A phenylalanine set in an arginine-rich loop is the landmark of this site on a bacterial enzyme, 2-amino-4-hydroxy-6-hydroxymethyldihydropteridine pyrophosphokinase.

The target's sequence is: MERVFISAGSNLGDRQANLERALVTLDMKGVLLKKRSSLFETEPVGFRDQPWFLNMAVEVETYMPALDLLKVCHEIENAHGRVRTFRGAPRSLDLDILFYGDRVIHTDGLRIPHPRLTERRFVLEPLAEIAPEFVHPLLGESVRRLLEVCPDIAVVRPFNRGDVPR

The starting design, a 76-residue minibinder, is: NEEEQMELEFQQLLEFLLRVRDGDIENVDPEMEREIVEFLKDITAELRENEDELSPEMKELLEAYEELYEEFKRRQ

The two are predicted to dock like this:
Amino acid sequence: MERVFISAGSNLGDRQANLERALVTLDMKGVLLKKRSSLFETEPVGFRDQPWFLNMAVEVETYMPALDLLKVCHEIENAHGRVRTFRGAPRSLDLDILFYGDRVIHTDGLRIPHPRLTERRFVLEPLAEIAPEFVHPLLGESVRRLLEVCPDIAVVRPFNRGDVPR
Amino acid sequence: NEEEQMELEFQQLLEFLLRVRDGDIENVDPEMEREIVEFLKDITAELRENEDELSPEMKELLEAYEELYEEFKRRQ
């Protein structure tokens, strides 16, 4: 089985429900959930006037080849919205593969590690919550270190921080 | 429920599209505008086909979407 990290985001509809359903659907398709981050509310980067996101990171395990996993992610994204949208619109669900084991993959339509993850606080904050010691296979830096030096100043804050016993 | 989720999505998308119309969204390129026009064309046609089954809230949304379709179409 391969150890995989996925970033999930939503800024259309019931954002939390969309993310929760996405995790259930991944599991039903044989993509086994191992860890999940808290939910974070995040300021849109580059599109200041878009609705804010809920973001999270998950660690999963799968036998699925990376390209097949990408197809599953696209299928889940396409099934989640009740309204078919257009490019640049708010999205009911975004799923991005961040890491696929320690592999480096450069194919048409798939780049792993995700090329933008080091510049995205909304990716790194949730990811660092669940896998701070994970080492980027190209950069040789831990996720914790990547977050420490991340240039992104967009707001990322905990969502629904209630009293949760440890 | 499913109906409430769909109405929420339509309302939020309407708010976003109104911001695009008003110039409040950065990085709107011609391809995105063409996709907006096609989206508006498709969704208004679909909603109109089933107009008798729409809630009052959805009927108001349909009218707003139709007005936006005409506005974006003129920009082409």
């Amino acid at each position: 089985m391969e150890r995989v990290f996925i970033s999930a985001g939503s800024n259309l509809g019931d954002r939390q429900a969309n993310l929760e359903r996405a995790l259930v659907t991944l599991d039903m398709k044989g993509v086994l959930l191992k860890k999940r981050s808290s939910l974070f509310e995040t300021e849109p980067v580059g599109f200041r006037d878009q609705p804010w996101f809920l973001n999270m990171a998950v660690e999963v395990e799968t036998y699925m080849p990376a390209l097949d996993l990408l197809k599953v992610c696209h299928e889940i994204e396409n099934a989640h919205g009740r309204v078919r949208t257009f490019r640049g619109a708010p999205r009911s669900l975004d799923l991005d593969i961040l890491f696929y084991g320690d592999r480096v993959i450069h194919t048409d339509g798939l780049r792993i590690p995700h090329p933008r993850l080091t510049e995205r606080r909304f990716v790194l904050e949730p990811l660092a919550e669940i896998a701070p010691e994970f080492v980027h296979p190209l950069l040789g830096e831990s996720v914790r270190r990547l977050l420490e030096v991340c240039p992104d100043i967009a707001v990322v804050r905990p969502f629904n921080r209630g009293d949760v016993p440890r | 429920n499913e109906e409430e989720q769909m109405e929420l999505e339509f309302q939020q998308l309407l708010e976003f599209l109104l911001r695009v119309r008003d110039g409040d969204i950065e990085n709107v390129d011609p391809e995105m505008e063409r996709e907006i026009v096609e989206f508006l064309k498709d969704i208004t046609a679909e909603l109109r086909e089933n107009e008798d089954e729409l809630s009052p809230e959805m009927k108001e949304l349909l009218e707003a979407y139709e007005e936006l379709y005409e506005e974006f179409k003129r920009r082409q």

Every structure and verdict here is a computed prediction, with no laboratory measurement behind it. Two binder helices and their connecting loop meet the target around that phenylalanine, Phe86, and at the loops bearing Gly13 and Asp49. Each round mutates the template, meaning the best binder so far, and is compared with it.

Is the variant with Gln5 to Thr and Leu8 to Lys predicted to be the better binder? No, it is predicted to be far worse, and the template stands. In the binder's first helix, Gln5 only grazes the target's Asp14, Asn18 and Arg82, while Leu8 rests against target Gly13 and Asp14. The variant cannot be placed on the target with confidence. Threonine tends to weaken helices and lysine adds charge to a nonpolar contact, so either could be responsible.

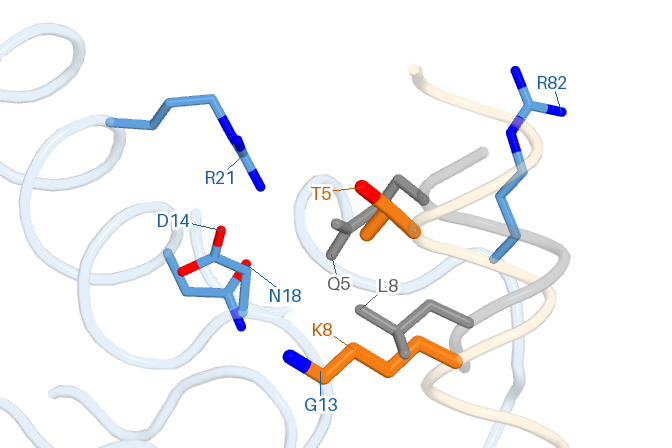
Gln5 to Thr and Leu8 to Lys, with old side chains gray, new ones orange, and target residues including Gly13, Asp14 and Asn18 blue. Each close-up shows one of several predicted models, with close polar atoms joined by dashes; the description keeps to bonds found in a majority of the models.

What is the call on Glu9 to Arg: keep, cut or indifferent? Cut; predicted binding worsens. Glu9, in the first helix, lies against the target's Leu12, Gly81, Arg82 and Val83 and hydrogen-bonds to the backbone of the last two. No reliable arrangement emerges with arginine, whose greater length and positive charge may sit poorly beside a loop already rich in arginines.

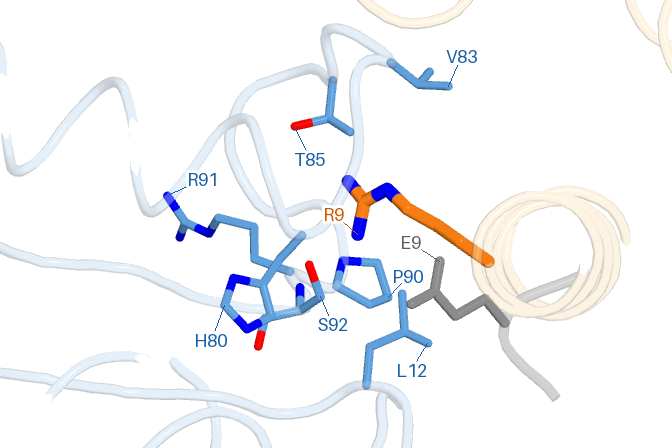
Glu9 to Arg, shown with target Leu12, His80, Val83 and Ser92.

If we swap in Glu2 to Tyr and Leu13 to Val, does the binder hold the target any differently? Yes, its predicted hold weakens, so neither is kept. Along the first helix, Glu2 forms a salt bridge with target Arg82, and Leu13 nestles against target Leu12, Val83 and Thr85. Tyrosine lacks the charge and valine has less reach, but the variant's placement is uncertain and their effects cannot be separated.

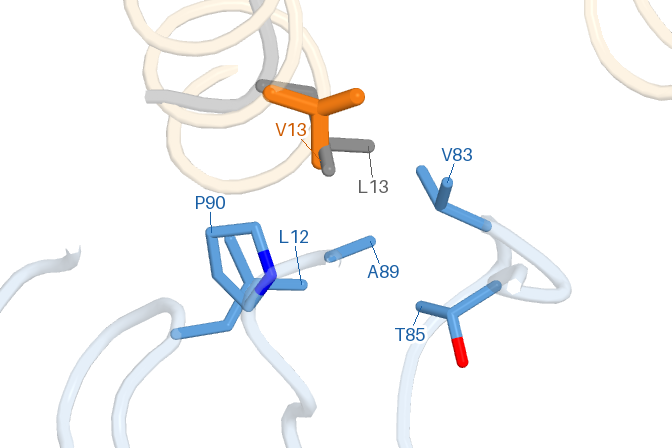
Leu13 to Val, shown with target Leu12, Val83 and Thr85.

Can a variant with Leu8 to Ala and Asp42 to Ala out-bind the template? No, it is predicted to fall short and is set aside. Leu8 covers the target's Gly13 and Asp14, whereas Asp42, in the binder's second helix, has no consistent partner. Shrinking the leucine is the more obvious suspect, although there is no dependable model of this complex and the second mutation may contribute.

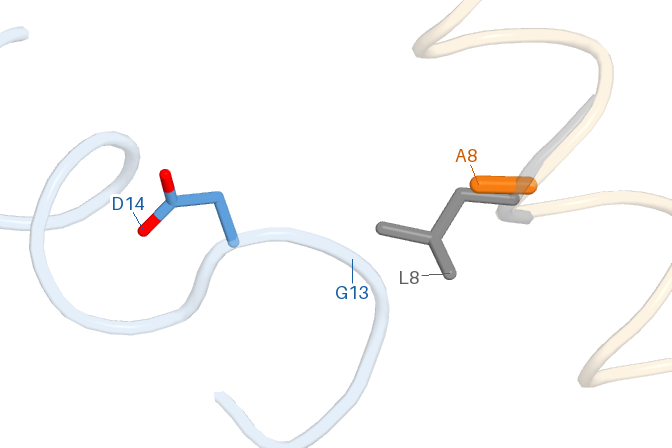
Leu8 to Ala, beside target Gly13 and Asp14.

Suppose the template acquires Gln12 to Asn and Arg19 to Met: which way would binding move? Downward, the prediction says, so both are dropped. In the first helix, Gln12 hydrogen-bonds to the backbone of target Gly13, and Arg19 holds target Asp49 by its backbone and through a salt bridge. The variant finds no convincing position. Asparagine may be too short for the first job, and methionine has neither the charge nor the hydrogen-bond donors for the second.

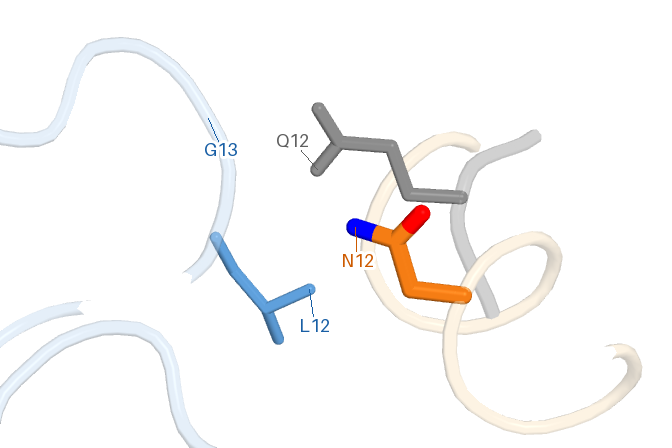
Gln12 to Asn, beside target Leu12 and Gly13.

Is the variant with Gln5 to Asn and Glu9 to Met predicted to be the better binder? Yes, by a large margin, and it becomes the template. Where Gln5 merely brushed the surface, Asn5 sits against target Asp14 and hydrogen-bonds to its backbone and to target Asn18. Met9 gives up glutamate's backbone bonds and settles against target Leu12 and Ser92.

Elsewhere, the binder's Leu13 and Met32 gain contact with target Phe86, while Leu13 leaves target Leu12 and Glu2 loses its salt bridge to target Arg82. A short amide plausibly suits the polar patch, and a flexible, uncharged chain the space beside Leu12. Since the mutations arrive together, neither can claim the gain alone.

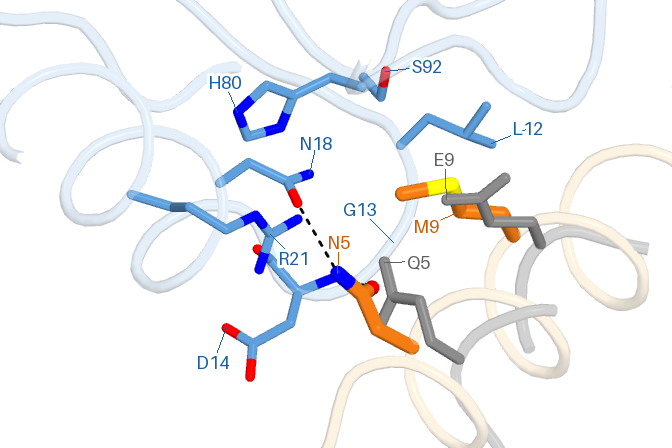
Gln5 to Asn and Glu9 to Met, with target Leu12, Asp14, Asn18 and Ser92.

Keep, cut or indifferent: where does Glu3 to Trp land? Cut; predicted binding worsens sharply. Neither side chain makes lasting contact with the target from this spot early in the first helix. Yet nearby Asn5 loses its hold on target Asp14 and Asn18, which suggests that the bulky ring, or the lost charge, indirectly disturbs how this end of the helix sits.

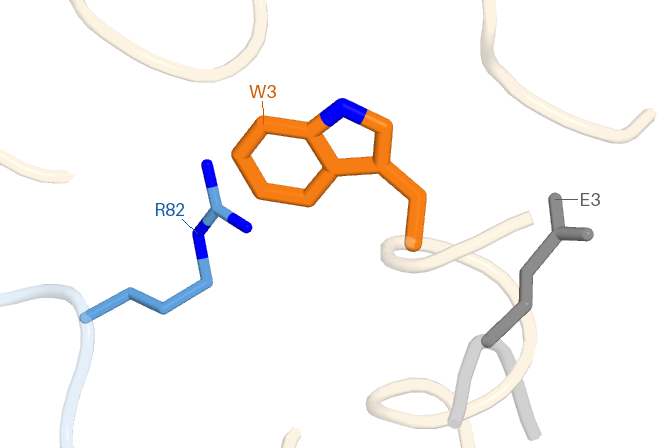
Glu3 to Trp, shown with target Arg82.

With Asn5 to Gln and Phe10 to Leu swapped in, does the binder's grip change? Yes, it is predicted to loosen, and the template stays. Leu10 touches target Val83 as the phenylalanine did, but Gln5 only skims target Ala17, Asn18 and Arg21, without asparagine's hydrogen bonds. Several contacts revert too: binder Glu2 regains target Arg82, while Met9 leaves target Ser92 and Leu13 trades target Phe86 for Leu12. This supports a role for Asn5, though the accompanying mutation clouds the test.

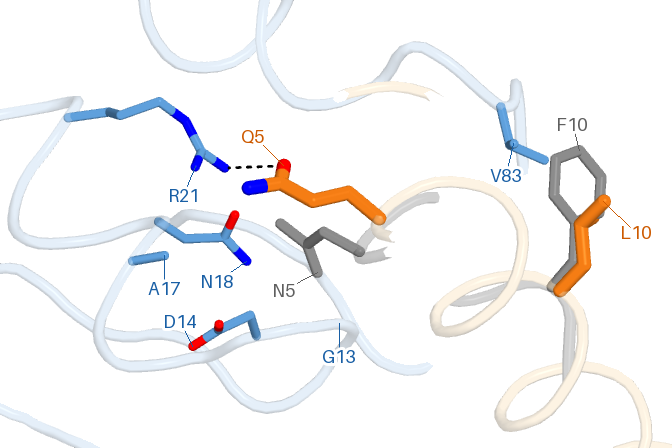
Asn5 to Gln and Phe10 to Leu, with target Asp14, Asn18, Arg21 and Val83.

Can Asn5 to Glu together with Met32 to Tyr beat the template? No, the pair is predicted to fall far short and is discarded. The variant has no trustworthy bound position. Glutamate cannot donate hydrogen bonds as Asn5 can, and it would bring negative charge near target Asp14. In the second helix, a rigid tyrosine might also crowd target Phe86, which the pliable Met32 touches.

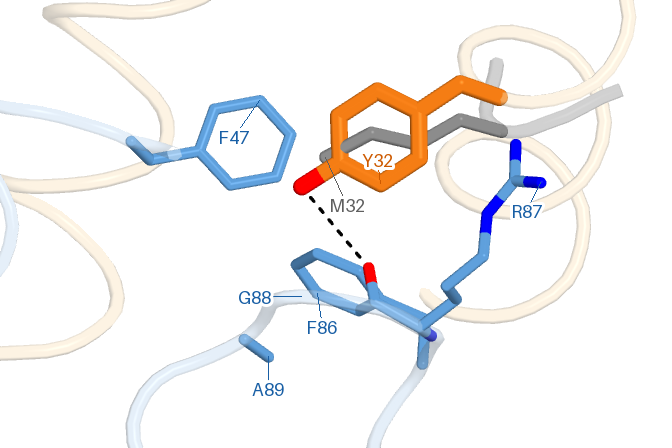
Met32 to Tyr, with target Phe47, Phe86, Arg87 and Gly88.

If the template takes on Phe10 to Ile and Leu17 to Phe, where would binding go? Steeply downward in the prediction, so neither is carried forward. In the first helix, Ile10 loses the contact with target Val83, while Phe17 still meets target Phe86. Binder Leu13 shifts from Phe86 toward target Leu12 and Val83, Ile25 leaves target Asp49, and Glu35 loses its bond to the backbone of target Arg87. The new shapes seem to unsettle the wider interface even though both remain hydrophobic.

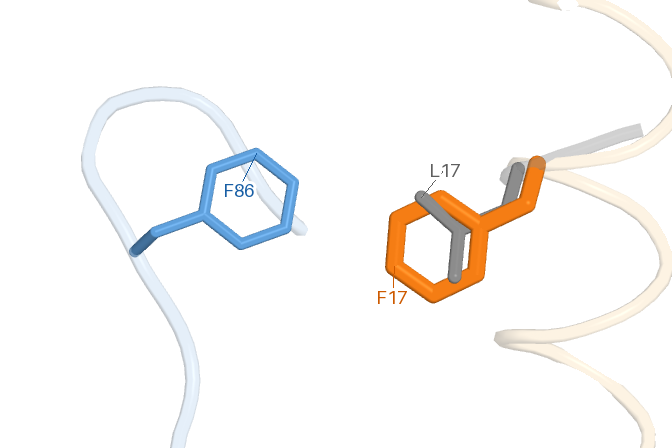
Leu17 to Phe, beside target Phe86.

Is the Glu35 to Trp variant predicted to bind better? No, far worse, and the glutamate stays. From the second helix, Glu35 forms a salt bridge with target Arg87 and hydrogen-bonds to its backbone. Tryptophan leaves the binder without a clear placement. As a lone mutation, this points to a need for the carboxylate, a lack of room for the ring, or both.

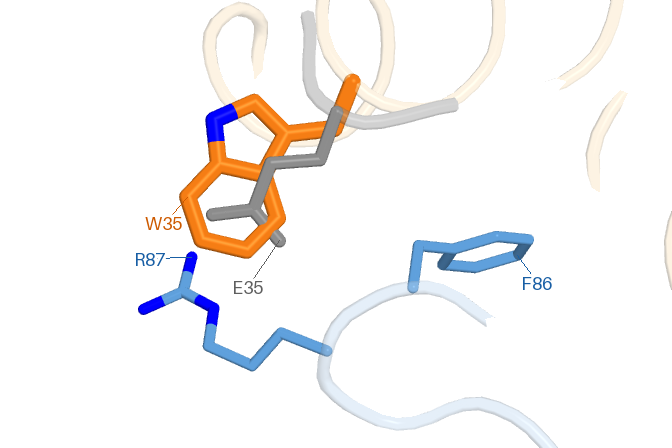
Glu35 to Trp, with target Phe86 and Arg87.

What is the call on Glu2 to Lys with Asp29 to Pro: keep, cut or indifferent? Cut; computed binding worsens. Binder position 2 only brushes target Arg21 with either side chain. In the connecting loop, Asp29 has a salt bridge to target Arg87, which Pro29 exchanges for contact with target Phe47. That may be a poor trade, though a stiffer loop or the reversed charge at position 2 could also matter.

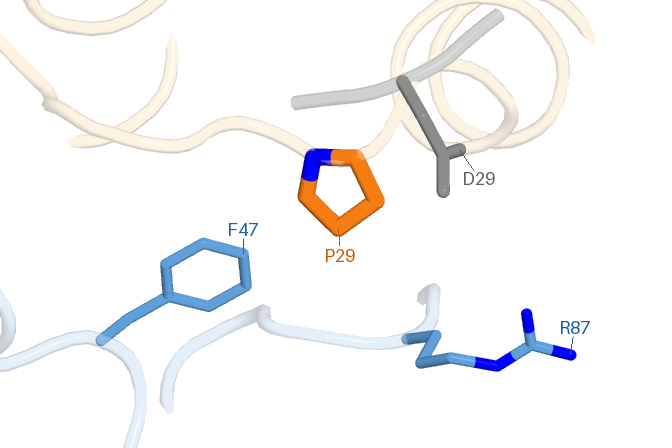
Asp29 to Pro, with target Phe47 and Arg87.

If we swap in Met9 to Leu, does the binder hold on any differently? Yes, its predicted hold is much weaker, and methionine is retained. Met9 fits against target Leu12 and Ser92, whereas the leucine variant yields no reliable complex. Being hydrophobic is apparently not enough here: the site may need methionine's slender, flexible reach, which a shorter, branched chain cannot copy.

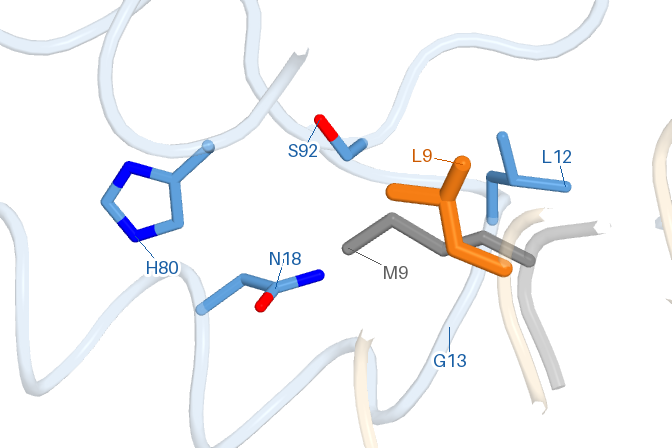
Met9 to Leu, with target Leu12, His80 and Ser92.

Can the variant with Asn5 to Asp and Arg19 to Lys out-bind the template? No, it is predicted to trail far behind and is not kept. Asp5 gains a salt bridge to target Arg21, but loses asparagine's hydrogen bonds and puts its charge close to the similarly negative target Asp14. Lys19 hardly reaches target Asp49, and binder Met9 slips off target Ser92. Both mutations look conservative, yet each alters a hydrogen-bonding group, and either could account for the drop.

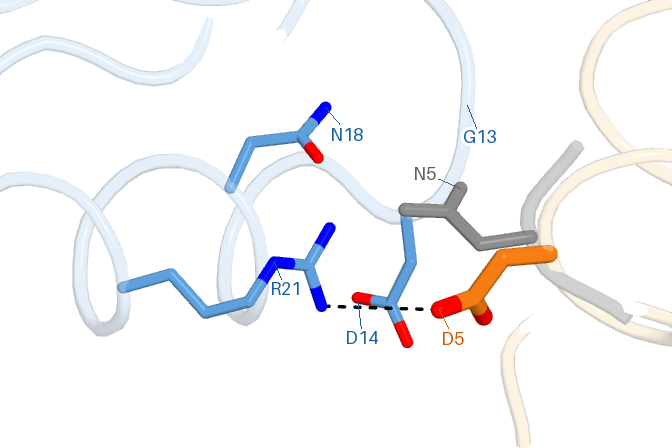
Asn5 to Asp, with target Asp14, Asn18 and Arg21.

Were the template to acquire Ile43 to Gln, which direction would binding move? Upward, by prediction, and this variant becomes the template. Ile43, in the second helix, has no stable contact with the target. Gln43 hydrogen-bonds to the backbone of target Arg82 and Arg84 and leans on Arg84, probably because its amide can engage exposed backbone groups as isoleucine cannot. Binder Met9, Glu35 and Asp42 also gain packing against target Val83, Arg87 and Arg84 respectively, while Met32 leaves target Phe86.

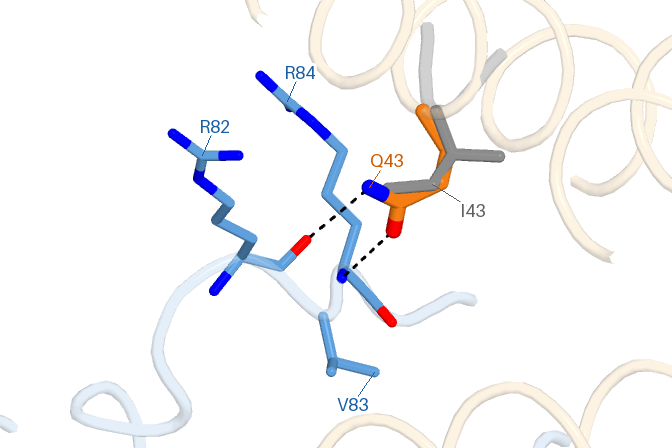
Ile43 to Gln, with target Arg82, Val83 and Arg84.

Is the Glu35 to Val variant expected to be the better binder? No, it is expected to be far worse and is passed over. Glu35's salt bridge, backbone bond and packing with target Arg87 all disappear. The binder is modelled in a different orientation, with Val35 against target Glu20 and Arg21. Since a small replacement fares badly as well as a large one, the missing carboxylate is the likelier explanation.

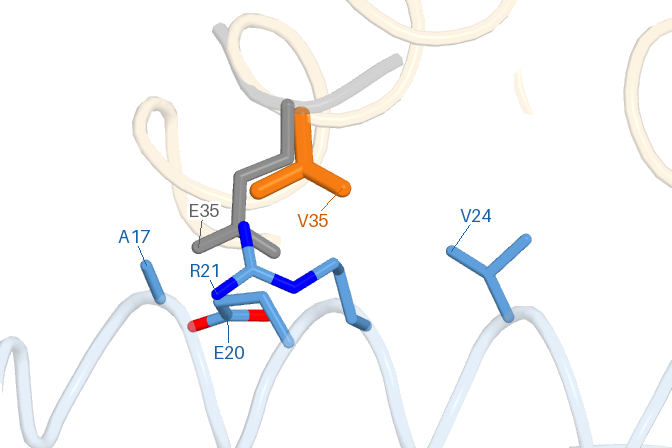
Glu35 to Val, with the old binder laid onto the new pose near target Ala17, Glu20, Arg21 and Val24.

Keep, cut or indifferent for Leu8 to Gly? Cut; predicted binding declines. Leu8 rests on target Gly13, and glycine makes no persistent contact in its place. Binder Met9 picks up target His80, but the salt bridges from binder Glu26 to target Arg48 and from binder Glu53 to target Arg82 are lost. Removing the side chain probably costs packing and may also loosen the first helix.

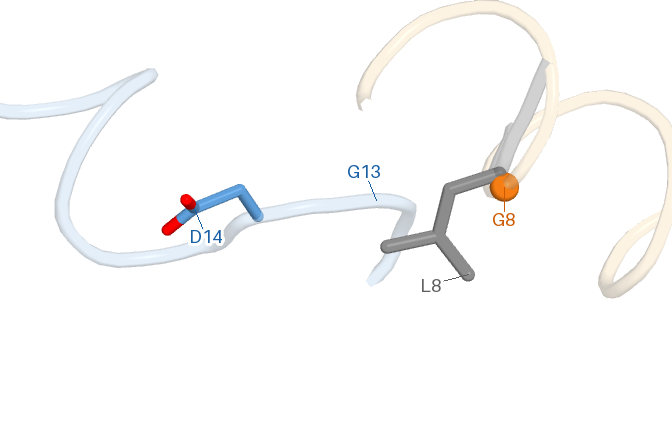
Leu8 to Gly, beside target Gly13 and Asp14.

Which design comes out best overall? It is the one carrying Gln5 to Asn, Glu9 to Met and Ile43 to Gln. It is predicted to bind far better than the starting design, and its interface is modelled with confidence.

Its sequence is: NEEENMELMFQQLLEFLLRVRDGDIENVDPEMEREIVEFLKDQTAELRENEDELSPEMKELLEAYEELYEEFKRRQ

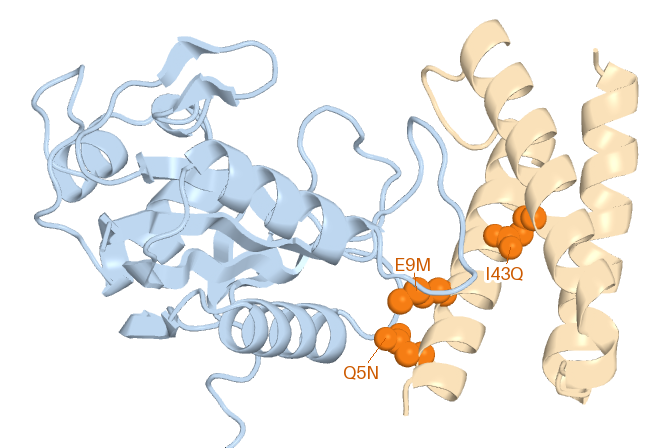
The whole final complex, with the target pale blue, the binder pale orange, and the changed side chains Asn5, Met9 and Gln43 as orange spheres.

What, then, does this target want from a binder? The predictions favor polar side chains that engage the backbone of its loops. The clearest cases are glutamine at binder position 43, reaching target Arg82 and Arg84, and glutamate at 35, which also pairs with the charge of target Arg87. Asparagine at 5 for target Asp14 and Asn18, glutamine at 12 for target Gly13, and arginine at 19 for target Asp49 fit the same pattern, though they are tested only in paired mutations.

For packing, the predictions favor flexible methionine at 9, against target Leu12, Val83 and Ser92, and leucine at 8, over target Gly13. In the final model, the binder's hydrophobic Phe16, Leu17, Ile36 and Phe39 surround target Phe86, and its acidic Glu2, Glu26, Asp29, Glu46 and Glu53 pair with target arginines, although none of these is tested alone.

The predictions disfavor leucine or arginine at 9, glycine at 8, losing the acid at 35, and tryptophan at 3, even though that position makes no lasting contact. With less certainty, they also argue against an acid at 5, beside target Asp14, and against replacing Arg19. Above all, they favor a close match in side-chain length, shape and hydrogen bonding, which even a chemically similar residue may fail to supply.